Researcher: The target is an O-methyltransferase from Bacillales.

Target sequence: MRLEDMPLARQIDHVFRQLEPELTDAVAGTVTIQIRNNMIGKYGVRHHPIECINGRFLENERGLTVQQVNEFRRMAVESLRMKRNWTHGEILFDFAVRRNREWTASVQYESNYNTANWMFRYQPKPSESSNQLA

Starting minibinder sequence: MSEEIEEEIEEIIEKDGYKYIPLKLSKGNKSTPLLFRFPKGEPIPEETIKSIIKYGFKFFKKSIQ

A model of the two together, with the target as the first chain:
């Protein structure tokens, strides 16, 4: 039983409730959550770029429904129980809607130290279409 | 009353065969960066810029409900 996990879990739940309007109808992106001393210091959504062709936006026909956002929220809270004794780091929740009305998500943890962000400033060759799970 | 939504279009970014127009929307302490992606070589007329801003406003208002 970890008291620290309980307060953070409620913070994650609150964050996702605050993000519900932004996540509803969103097609793909990343929810970023910065944690310091078991407390959320900053959070937000990094949306995938919006496609524009011939001056028109390619709006997706379908993004996350409110029900799917709630499922995402519950999954995010539940994921904390698999990673105990957190104090500092980032959690990145990637999400995407698939064509058959399914949605996917993945979680990435970066704990203890913030050097992982430095690696994304180094740009390897752009020959990759390596689309990891969203 | 400084509760109006502010928008800022930044300089076009070109990489990996695309053009990106960064749009930053903010109100108070909340801000959302958006990227609009265009195929390389596609012209970006002023009407498109206005549409980007209008789209961003709708998106941001919904997001900060």
């Amino acid at each position: 039983m970890r008291l620290e996990d309980m307060p953070l879990a409620r913070q994650i739940d609150h964050v996702f409730r605050q993000l519900e309007p932004e996540l509803t109808d969103a097609v793909a992106g990343t929810v970023t959550i910065q944690i310091r001393n078991n407390m959320i210091g900053k959070y937000g959504v990094r949306h995938h770029p919006i496609e524009c062709i011939n001056g028109r936006f390619l709006e997706n026909e379908r993004g996350l429904t409110v029900q799917q956002v709630n499922e995402f929220r519950r999954m995010a809270v539940e994921s904390l129980r698999m990673k105990r004794n957190w104090t500092h780091g980032e959690i990145l929740f990637d999400f995407a809607v698939r064509r058959n009305r399914e949605w996917t998500a993945s979680v990435q943890y970066e704990s203890n130290y913030n050097t992982a962000n430095w690696m994304f400033r180094y740009q390897p060759k752009p020959s990759e279409s390596s689309n990891q799970l969203a | 009353m400084s509760e109006e939504i502010e928008e800022e279009i930044e300089e076009i970014i070109e990489k990996d065969g695309y053009k990106y127009i960064p749009l930053k929307l903010s109100k108070g302490n909340k801000s959302t960066p958006l990227l609009f992606r265009f195929p390389k070589g596609e012209p970006i007329p002023e009407e498109t810029i206005k549409s980007i801003i209008k789209y961003g406003f709708k998106f941001f208002k919904k997001s900060i409900q």

Modeller: All structures and binding effects discussed here are predicted rather than measured.

Researcher: The first mutant is Phe38Trp, in the binder's fourth strand, where the phenylalanine rests against target Cys52. What does a larger ring do?

Modeller: The modelled interaction gets much weaker, and the binder has no reliable placement on the target. Tryptophan may be too bulky here, though there are no dependable contacts to confirm that. The starting design remains the baseline.

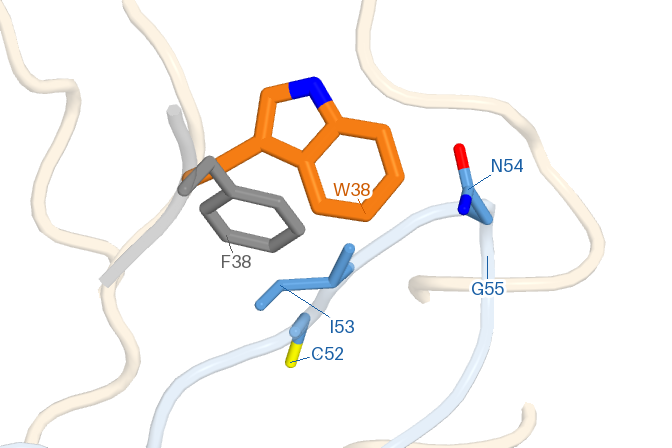
Phe38Trp beside target Cys52, Ile53, Asn54 and Gly55, with the old side chain gray, the new one orange and target residues blue. These views use one predicted model apiece and draw its polar contacts as dashes; a bond that most other predictions lack is treated as absent in the text.

Researcher: What about Lys30Arg + Ser51Lys? Lys30, in the binder's fourth strand, has no consistent partner, while Ser51, in its helix, touches target Phe57.

Modeller: Together they make the modelled interaction stronger, and this mutant becomes the baseline. Arg30 lies against target Leu19 and Tyr43 and forms a salt bridge with Glu22, while Lys51 still touches target Phe57. Binder Asn29 and Ser31 gain backbone hydrogen bonds to target Tyr43, although binder Lys62 lets go of target Thr24 and Asp25. Arginine's broad, charged end may anchor this part of the strand, but the substitutions arrive together, so neither gets sole credit.

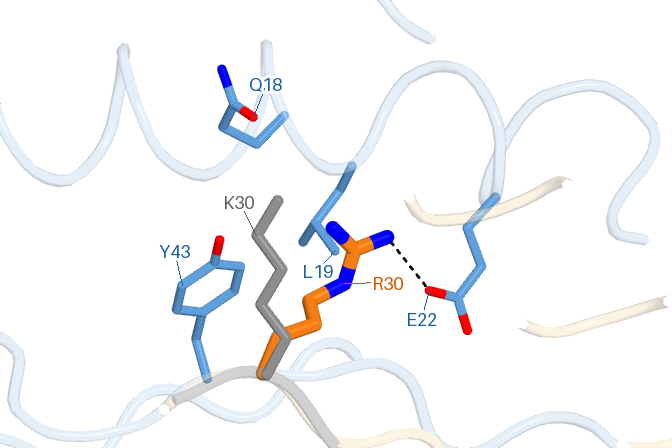
Lys30Arg near target Gln18, Leu19, Glu22 and Tyr43, with the old binder superimposed on the new pose.

Researcher: Next is Glu42Asp + Lys51Phe. From a binder loop, Glu42 touches target Ile53 and hydrogen-bonds to the backbone of Asn54 and Gly55. Binder Lys51 lies against target Phe57.

Modeller: This pair leaves the modelled interaction much weaker. Asp42 only grazes the target, without those hydrogen bonds, while Phe51 keeps the contact with target Phe57. Binder Arg30 and Thr32 lose their packing against target Leu19 and Glu22, respectively, though binder Lys62 regains its salt bridge to target Asp25. Aspartate is one carbon shorter than glutamate and probably cannot reach the target loop, but Phe51 may share the blame.

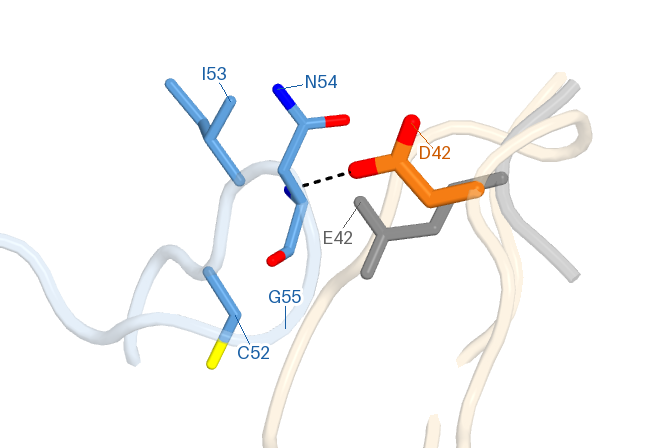
Glu42Asp with target Cys52, Ile53, Asn54 and Gly55.

Researcher: How does Leu35Ile fare? Leu35, in the binder's fourth strand, sits against target Pro49 and pairs its backbone with target Ile50.

Modeller: The modelled interaction gets weaker. Ile35 keeps both local contacts, but binder Asn29 loses its backbone bond to target Tyr43, and binder Arg30 loses target Leu19 and Glu22. The bridge from binder Lys62 to target Asp25 returns. Isoleucine branches closer to the backbone, which might shift the strand, although the contacts at position 35 do not explain the result.

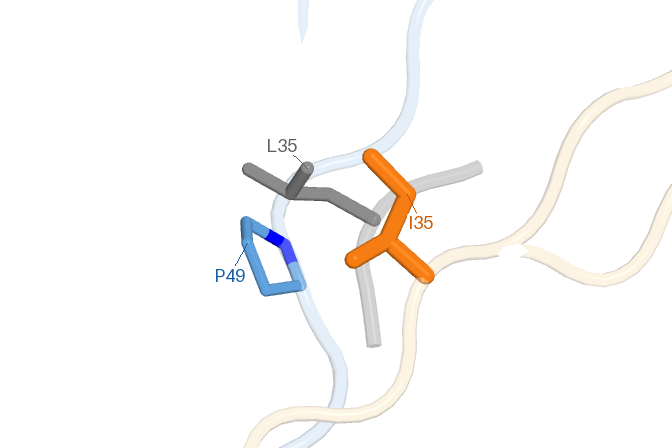
Leu35Ile with target Pro49.

Researcher: And Leu35Ile + Glu42Gln? That combines the strand position touching target Pro49 and Ile50 with the loop position holding target Ile53, Asn54 and Gly55.

Modeller: Compared with the baseline, the modelled interaction is again weaker. Ile35 keeps its partners, the same losses appear at binder Asn29 and Arg30, and Gln42 merely brushes target Ile53 and Asn54. Glutamine has glutamate's length yet also misses the hydrogen bonds, suggesting that they need both reach and charge. Since Leu35Ile is unfavorable alone, any added cost of Gln42 is unclear.

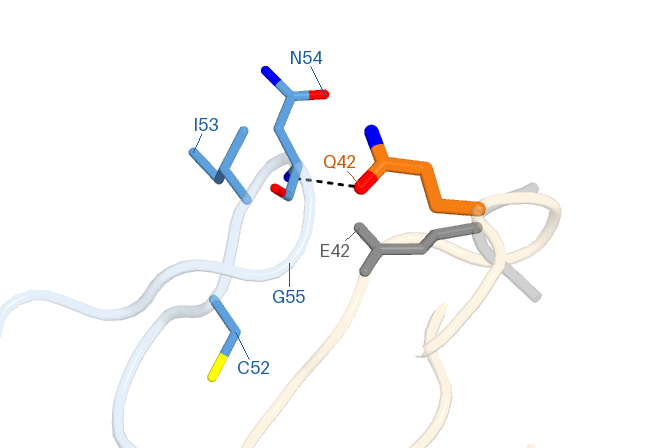
Glu42Gln with target Cys52, Ile53, Asn54 and Gly55.

Researcher: Phe36, in the binder's fourth strand, nestles against target Ile50, Cys52 and Phe57. What happens with Phe36Asn?

Modeller: The modelled interaction becomes far weaker, and no trustworthy bound arrangement emerges. Those target residues form a hydrophobic patch, which a small polar amide probably cannot cover as the ring does.

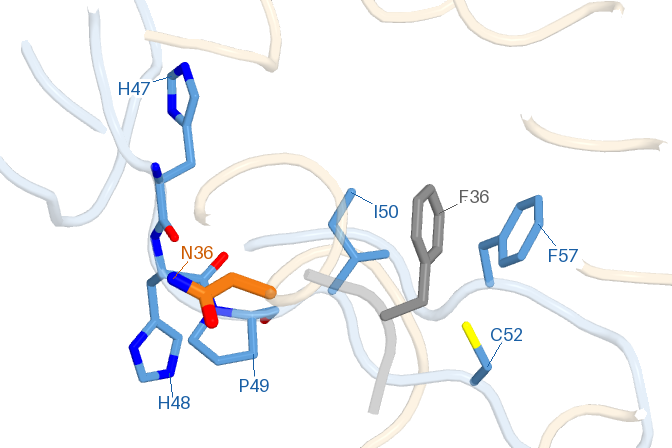
Phe36Asn, superimposed on the earlier design's pose, near target His47, Pro49, Ile50, Cys52 and Phe57.

Researcher: Then consider Phe36Leu + Phe38Ile in that strand. The first ring covers the same patch, and the second touches target Cys52.

Modeller: The result is a weaker modelled interaction. Leu36 reaches target Ile50 and Cys52 but not Phe57, and Ile38 still meets Cys52. Elsewhere, binder Pro45 and Thr48 gain contacts, while binder Tyr20, Tyr55 and Ser63 lose some. Smaller hydrophobic side chains seem to preserve the docking but fill the interface less well, though the two effects cannot be separated.

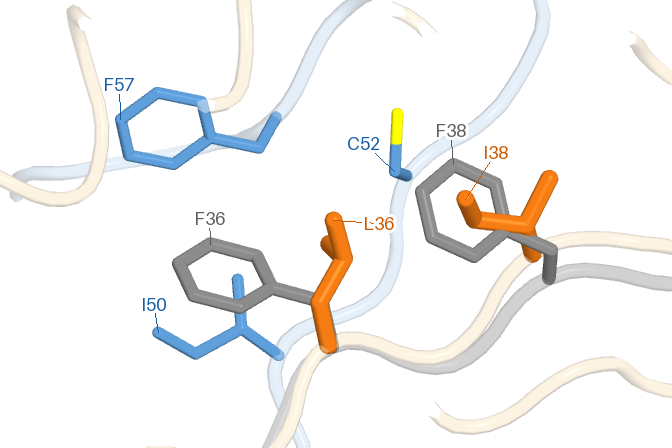
Phe36Leu + Phe38Ile with target Ile50, Cys52 and Phe57.

Researcher: What about Arg30Lys + Tyr55Phe? Binder Arg30 engages target Leu19, Glu22 and Tyr43, and Tyr55, in the binder's helix, leans on target Ile50 and Phe57.

Modeller: Here the modelled interaction gets weaker. Phe55 keeps the tyrosine's packing, but Lys30 finds no lasting partner. Binder Asn29 and Ser31 lose their backbone bonds to target Tyr43, and binder Thr32 its hydrogen bond to target Glu22, while binder Lys62 regains target Asp25. This fits the idea that arginine secures the strand in a way that charge alone does not, although losing the tyrosine hydroxyl could also matter.

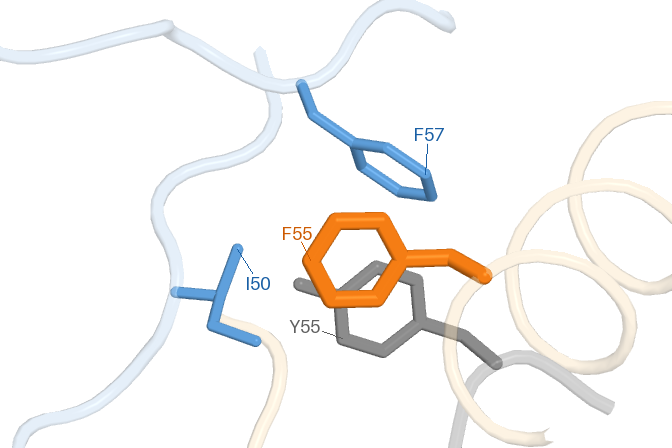
Tyr55Phe with target Ile50 and Phe57.

Researcher: Ser63, near the end of the binder's helix, touches target Glu22. What does Ser63Ala do?

Modeller: It makes the modelled interaction stronger and joins Arg30 and Lys51 in the baseline. Ala63 touches the same target residue, so the contacts offer no explanation. Alanine favors helices more than serine does and may steady this end of the binder.

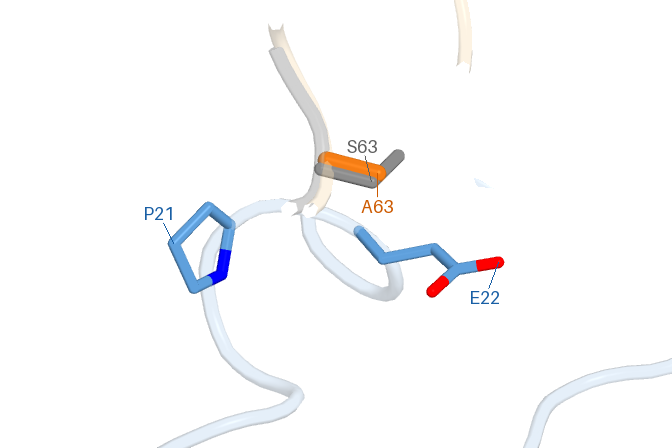
Ser63Ala with target Pro21 and Glu22.

Researcher: Next is Arg37Gln + Tyr55Ser. In the binder's fourth strand, Arg37 makes backbone hydrogen bonds with target Ile50 and Cys52 and a salt bridge with Glu51. Binder Tyr55 covers target Ile50 and Phe57.

Modeller: The modelled interaction gets much weaker, with no convincing docked position. Glutamine removes a charge and serine removes a ring from the hydrophobic patch. Either loss could contribute, and this mutant cannot distinguish them.

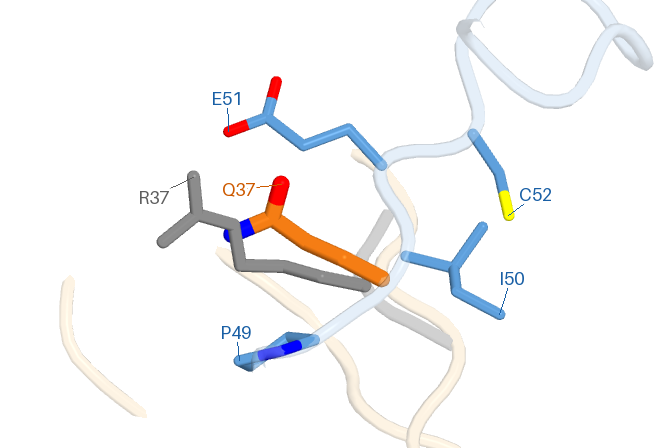
Arg37Gln, overlaid on the earlier design's pose, with target Pro49, Ile50, Glu51 and Cys52.

Researcher: And Arg37Tyr + Phe59Asn? That changes the arginine paired with target Glu51, along with a ring in the binder's helix that rests on target His47.

Modeller: Again the modelled interaction is far weaker, and the binder's placement is too uncertain to read contacts from. As in the previous mutant, an aromatic helix residue becomes small and polar, so lost packing is a plausible cause. The change at binder position 37 may also play a part.

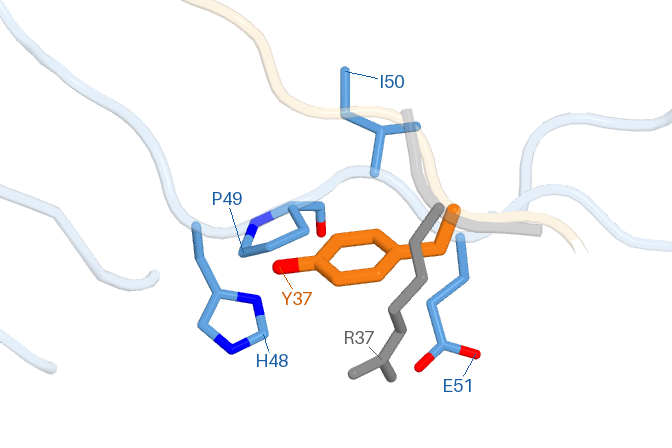
Arg37Tyr, overlaid on the earlier design's pose, with target His48, Pro49, Ile50 and Glu51.

Researcher: What does Phe38Trp do on the present baseline, where binder Phe38 still touches target Cys52?

Modeller: The modelled interaction gets weaker, though less sharply than before. Trp38 meets target Cys52, but binder Leu34 loses target Ile50, and binder Glu42 loses its bond to the backbone of target Asn54. Both results suggest that the larger ring is hard to accommodate without disturbing its neighbors.

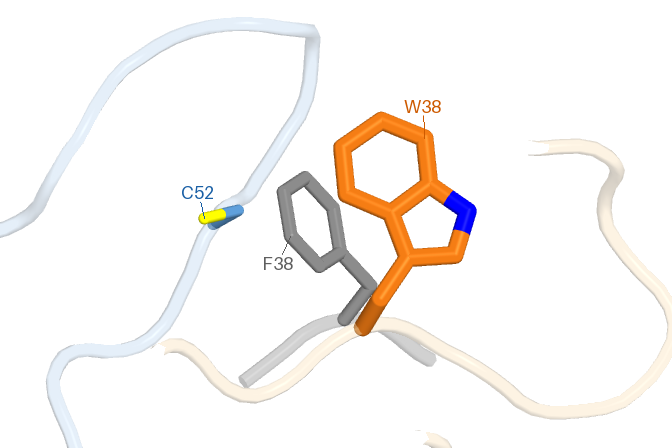
Phe38Trp with target Cys52.

Researcher: Ser2Glu + Pro45Lys changes two binder loop residues, neither in regular contact with the target. What follows?

Modeller: The modelled interaction stays about the same, so the baseline stands. Neither new side chain finds a steady partner, which probably explains the tolerance. Binder Glu42 loses its bond to target Asn54 here too, suggesting that this bond alone is not decisive.

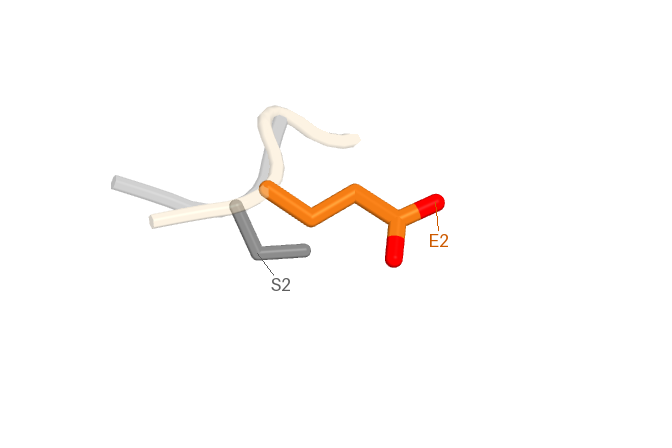
Ser2Glu, with no target residue near enough to show.

Researcher: How about Ile13Lys, in the binder's second strand? Ile13 has no persistent target contact.

Modeller: There is essentially no change in the modelled interaction, and the substitution is not kept. Lys13 does not engage the target either, so this position appears to lie outside the interface.

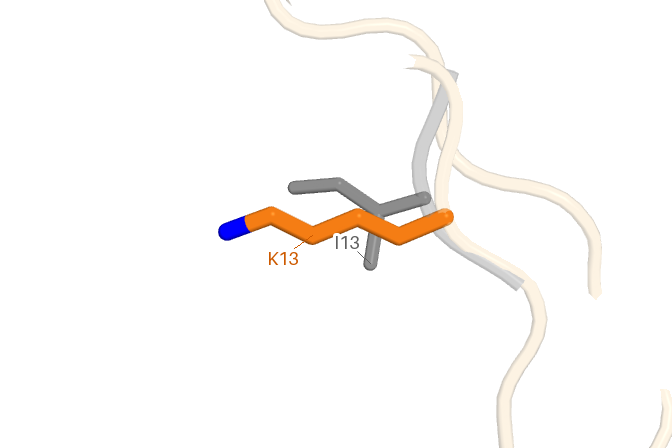
Ile13Lys, with no target residue close enough to appear.

Researcher: Now Pro33Glu + Phe57Met. Pro33, in the binder's fourth strand, touches target Arg46. The binder's own Phe57, in its helix, has no stable target contact.

Modeller: With these, the modelled interaction gets stronger, and both enter the baseline. Glu33 keeps the contact with target Arg46, adds a salt bridge to it, and forms backbone hydrogen bonds with target Val45 and His47. Met57 stays unengaged. Binder Phe59 gains target Glu22 and binder Lys62 bridges to target Asp25, while binder Leu34 loses target Ile50. Proline lacks a backbone amide hydrogen, so replacing it plausibly completes the strand pairing, with the charge match as a bonus. An indirect contribution from Met57 remains possible.

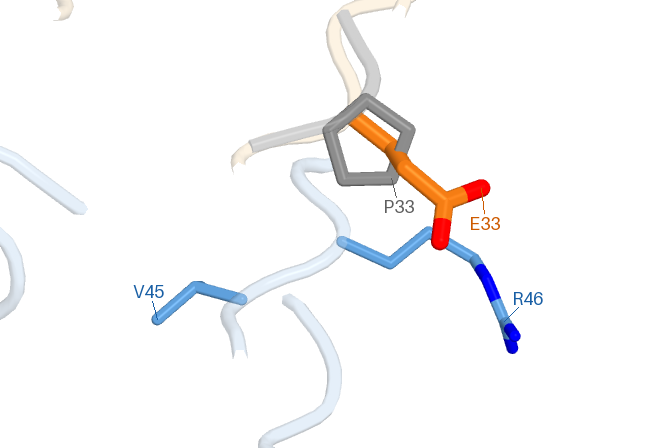
Pro33Glu with target Val45 and Arg46.

Researcher: What of Tyr20Phe + Arg37Glu? Tyr20, in the binder's third strand, touches target Pro49. Binder Arg37 still pairs with the backbone of target Ile50 and Cys52 and bridges to Glu51.

Modeller: The modelled interaction is roughly unchanged, and the baseline stays. Phe20 still touches target Pro49. Glu37 keeps the backbone bonds and lies against target Glu51 despite their like charges. Unless Phe20 compensates, the backbone at position 37 matters more than its salt bridge. That points tentatively to the lost helix rings as the larger problem in the earlier Arg37 mutants.

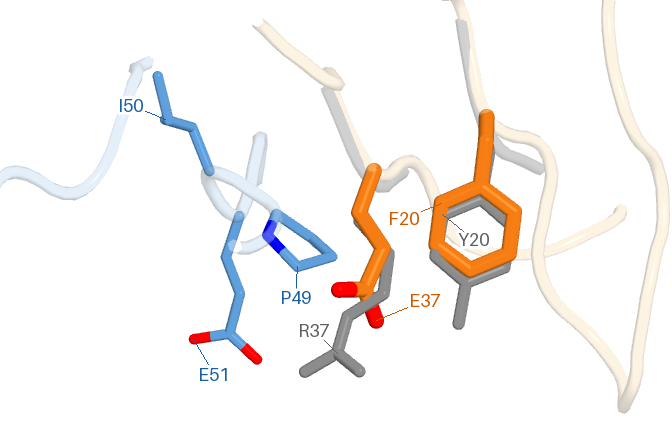
Tyr20Phe + Arg37Glu with target Pro49, Ile50 and Glu51.

Researcher: Which design is best overall?

Modeller: The one carrying Lys30Arg + Pro33Glu + Ser51Lys + Phe57Met + Ser63Ala. Its modelled interaction is much stronger than the starting design's, and its interface is predicted with confidence.

Final sequence: MSEEIEEEIEEIIEKDGYKYIPLKLSKGNRSTELLFRFPKGEPIPEETIKKIIKYGMKFFKKAIQ

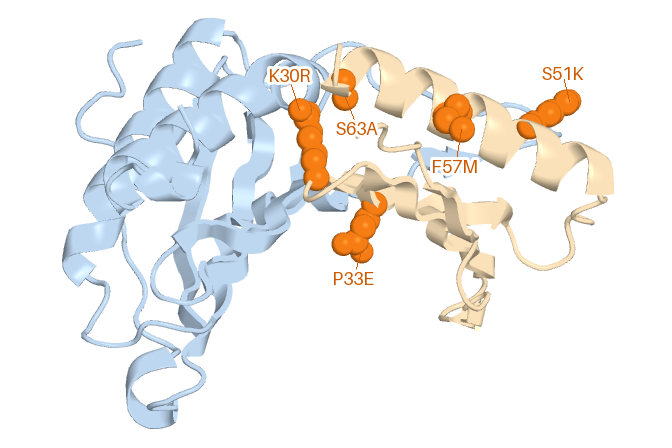
The whole final complex, with the target pale blue, the binder pale orange and side chains that differ from the start as orange spheres.

Researcher: So what does this target want from a binder?

Modeller: The predictions favor extended backbone pairing, with binder residues 29, 31, 33, 35 and 37 bonded along the target from Tyr43 to Cys52. Along that stretch, the favored designs place arginine at 30 against target Glu22 and Tyr43, glutamate at 33 against target Arg46, and leucine at 35 against target Pro49. Charge at binder position 37 seems negotiable.

They also favor aromatic cover for target Ile50, Cys52 and Phe57, supplied by binder Phe36, Phe38 and Tyr55, with binder Phe59 on target His47. Glutamate at binder position 42 reaches the backbone of the target loop, and alanine suits the helix at 63.

In the binder, the predictions argue against a small polar residue at 36, tryptophan at 38 and isoleucine at 35. Less certainly, because the evidence comes from paired substitutions, they also discourage lysine at 30, proline at 33, aspartate at 42, and small polar replacements for the rings at 55 and 59.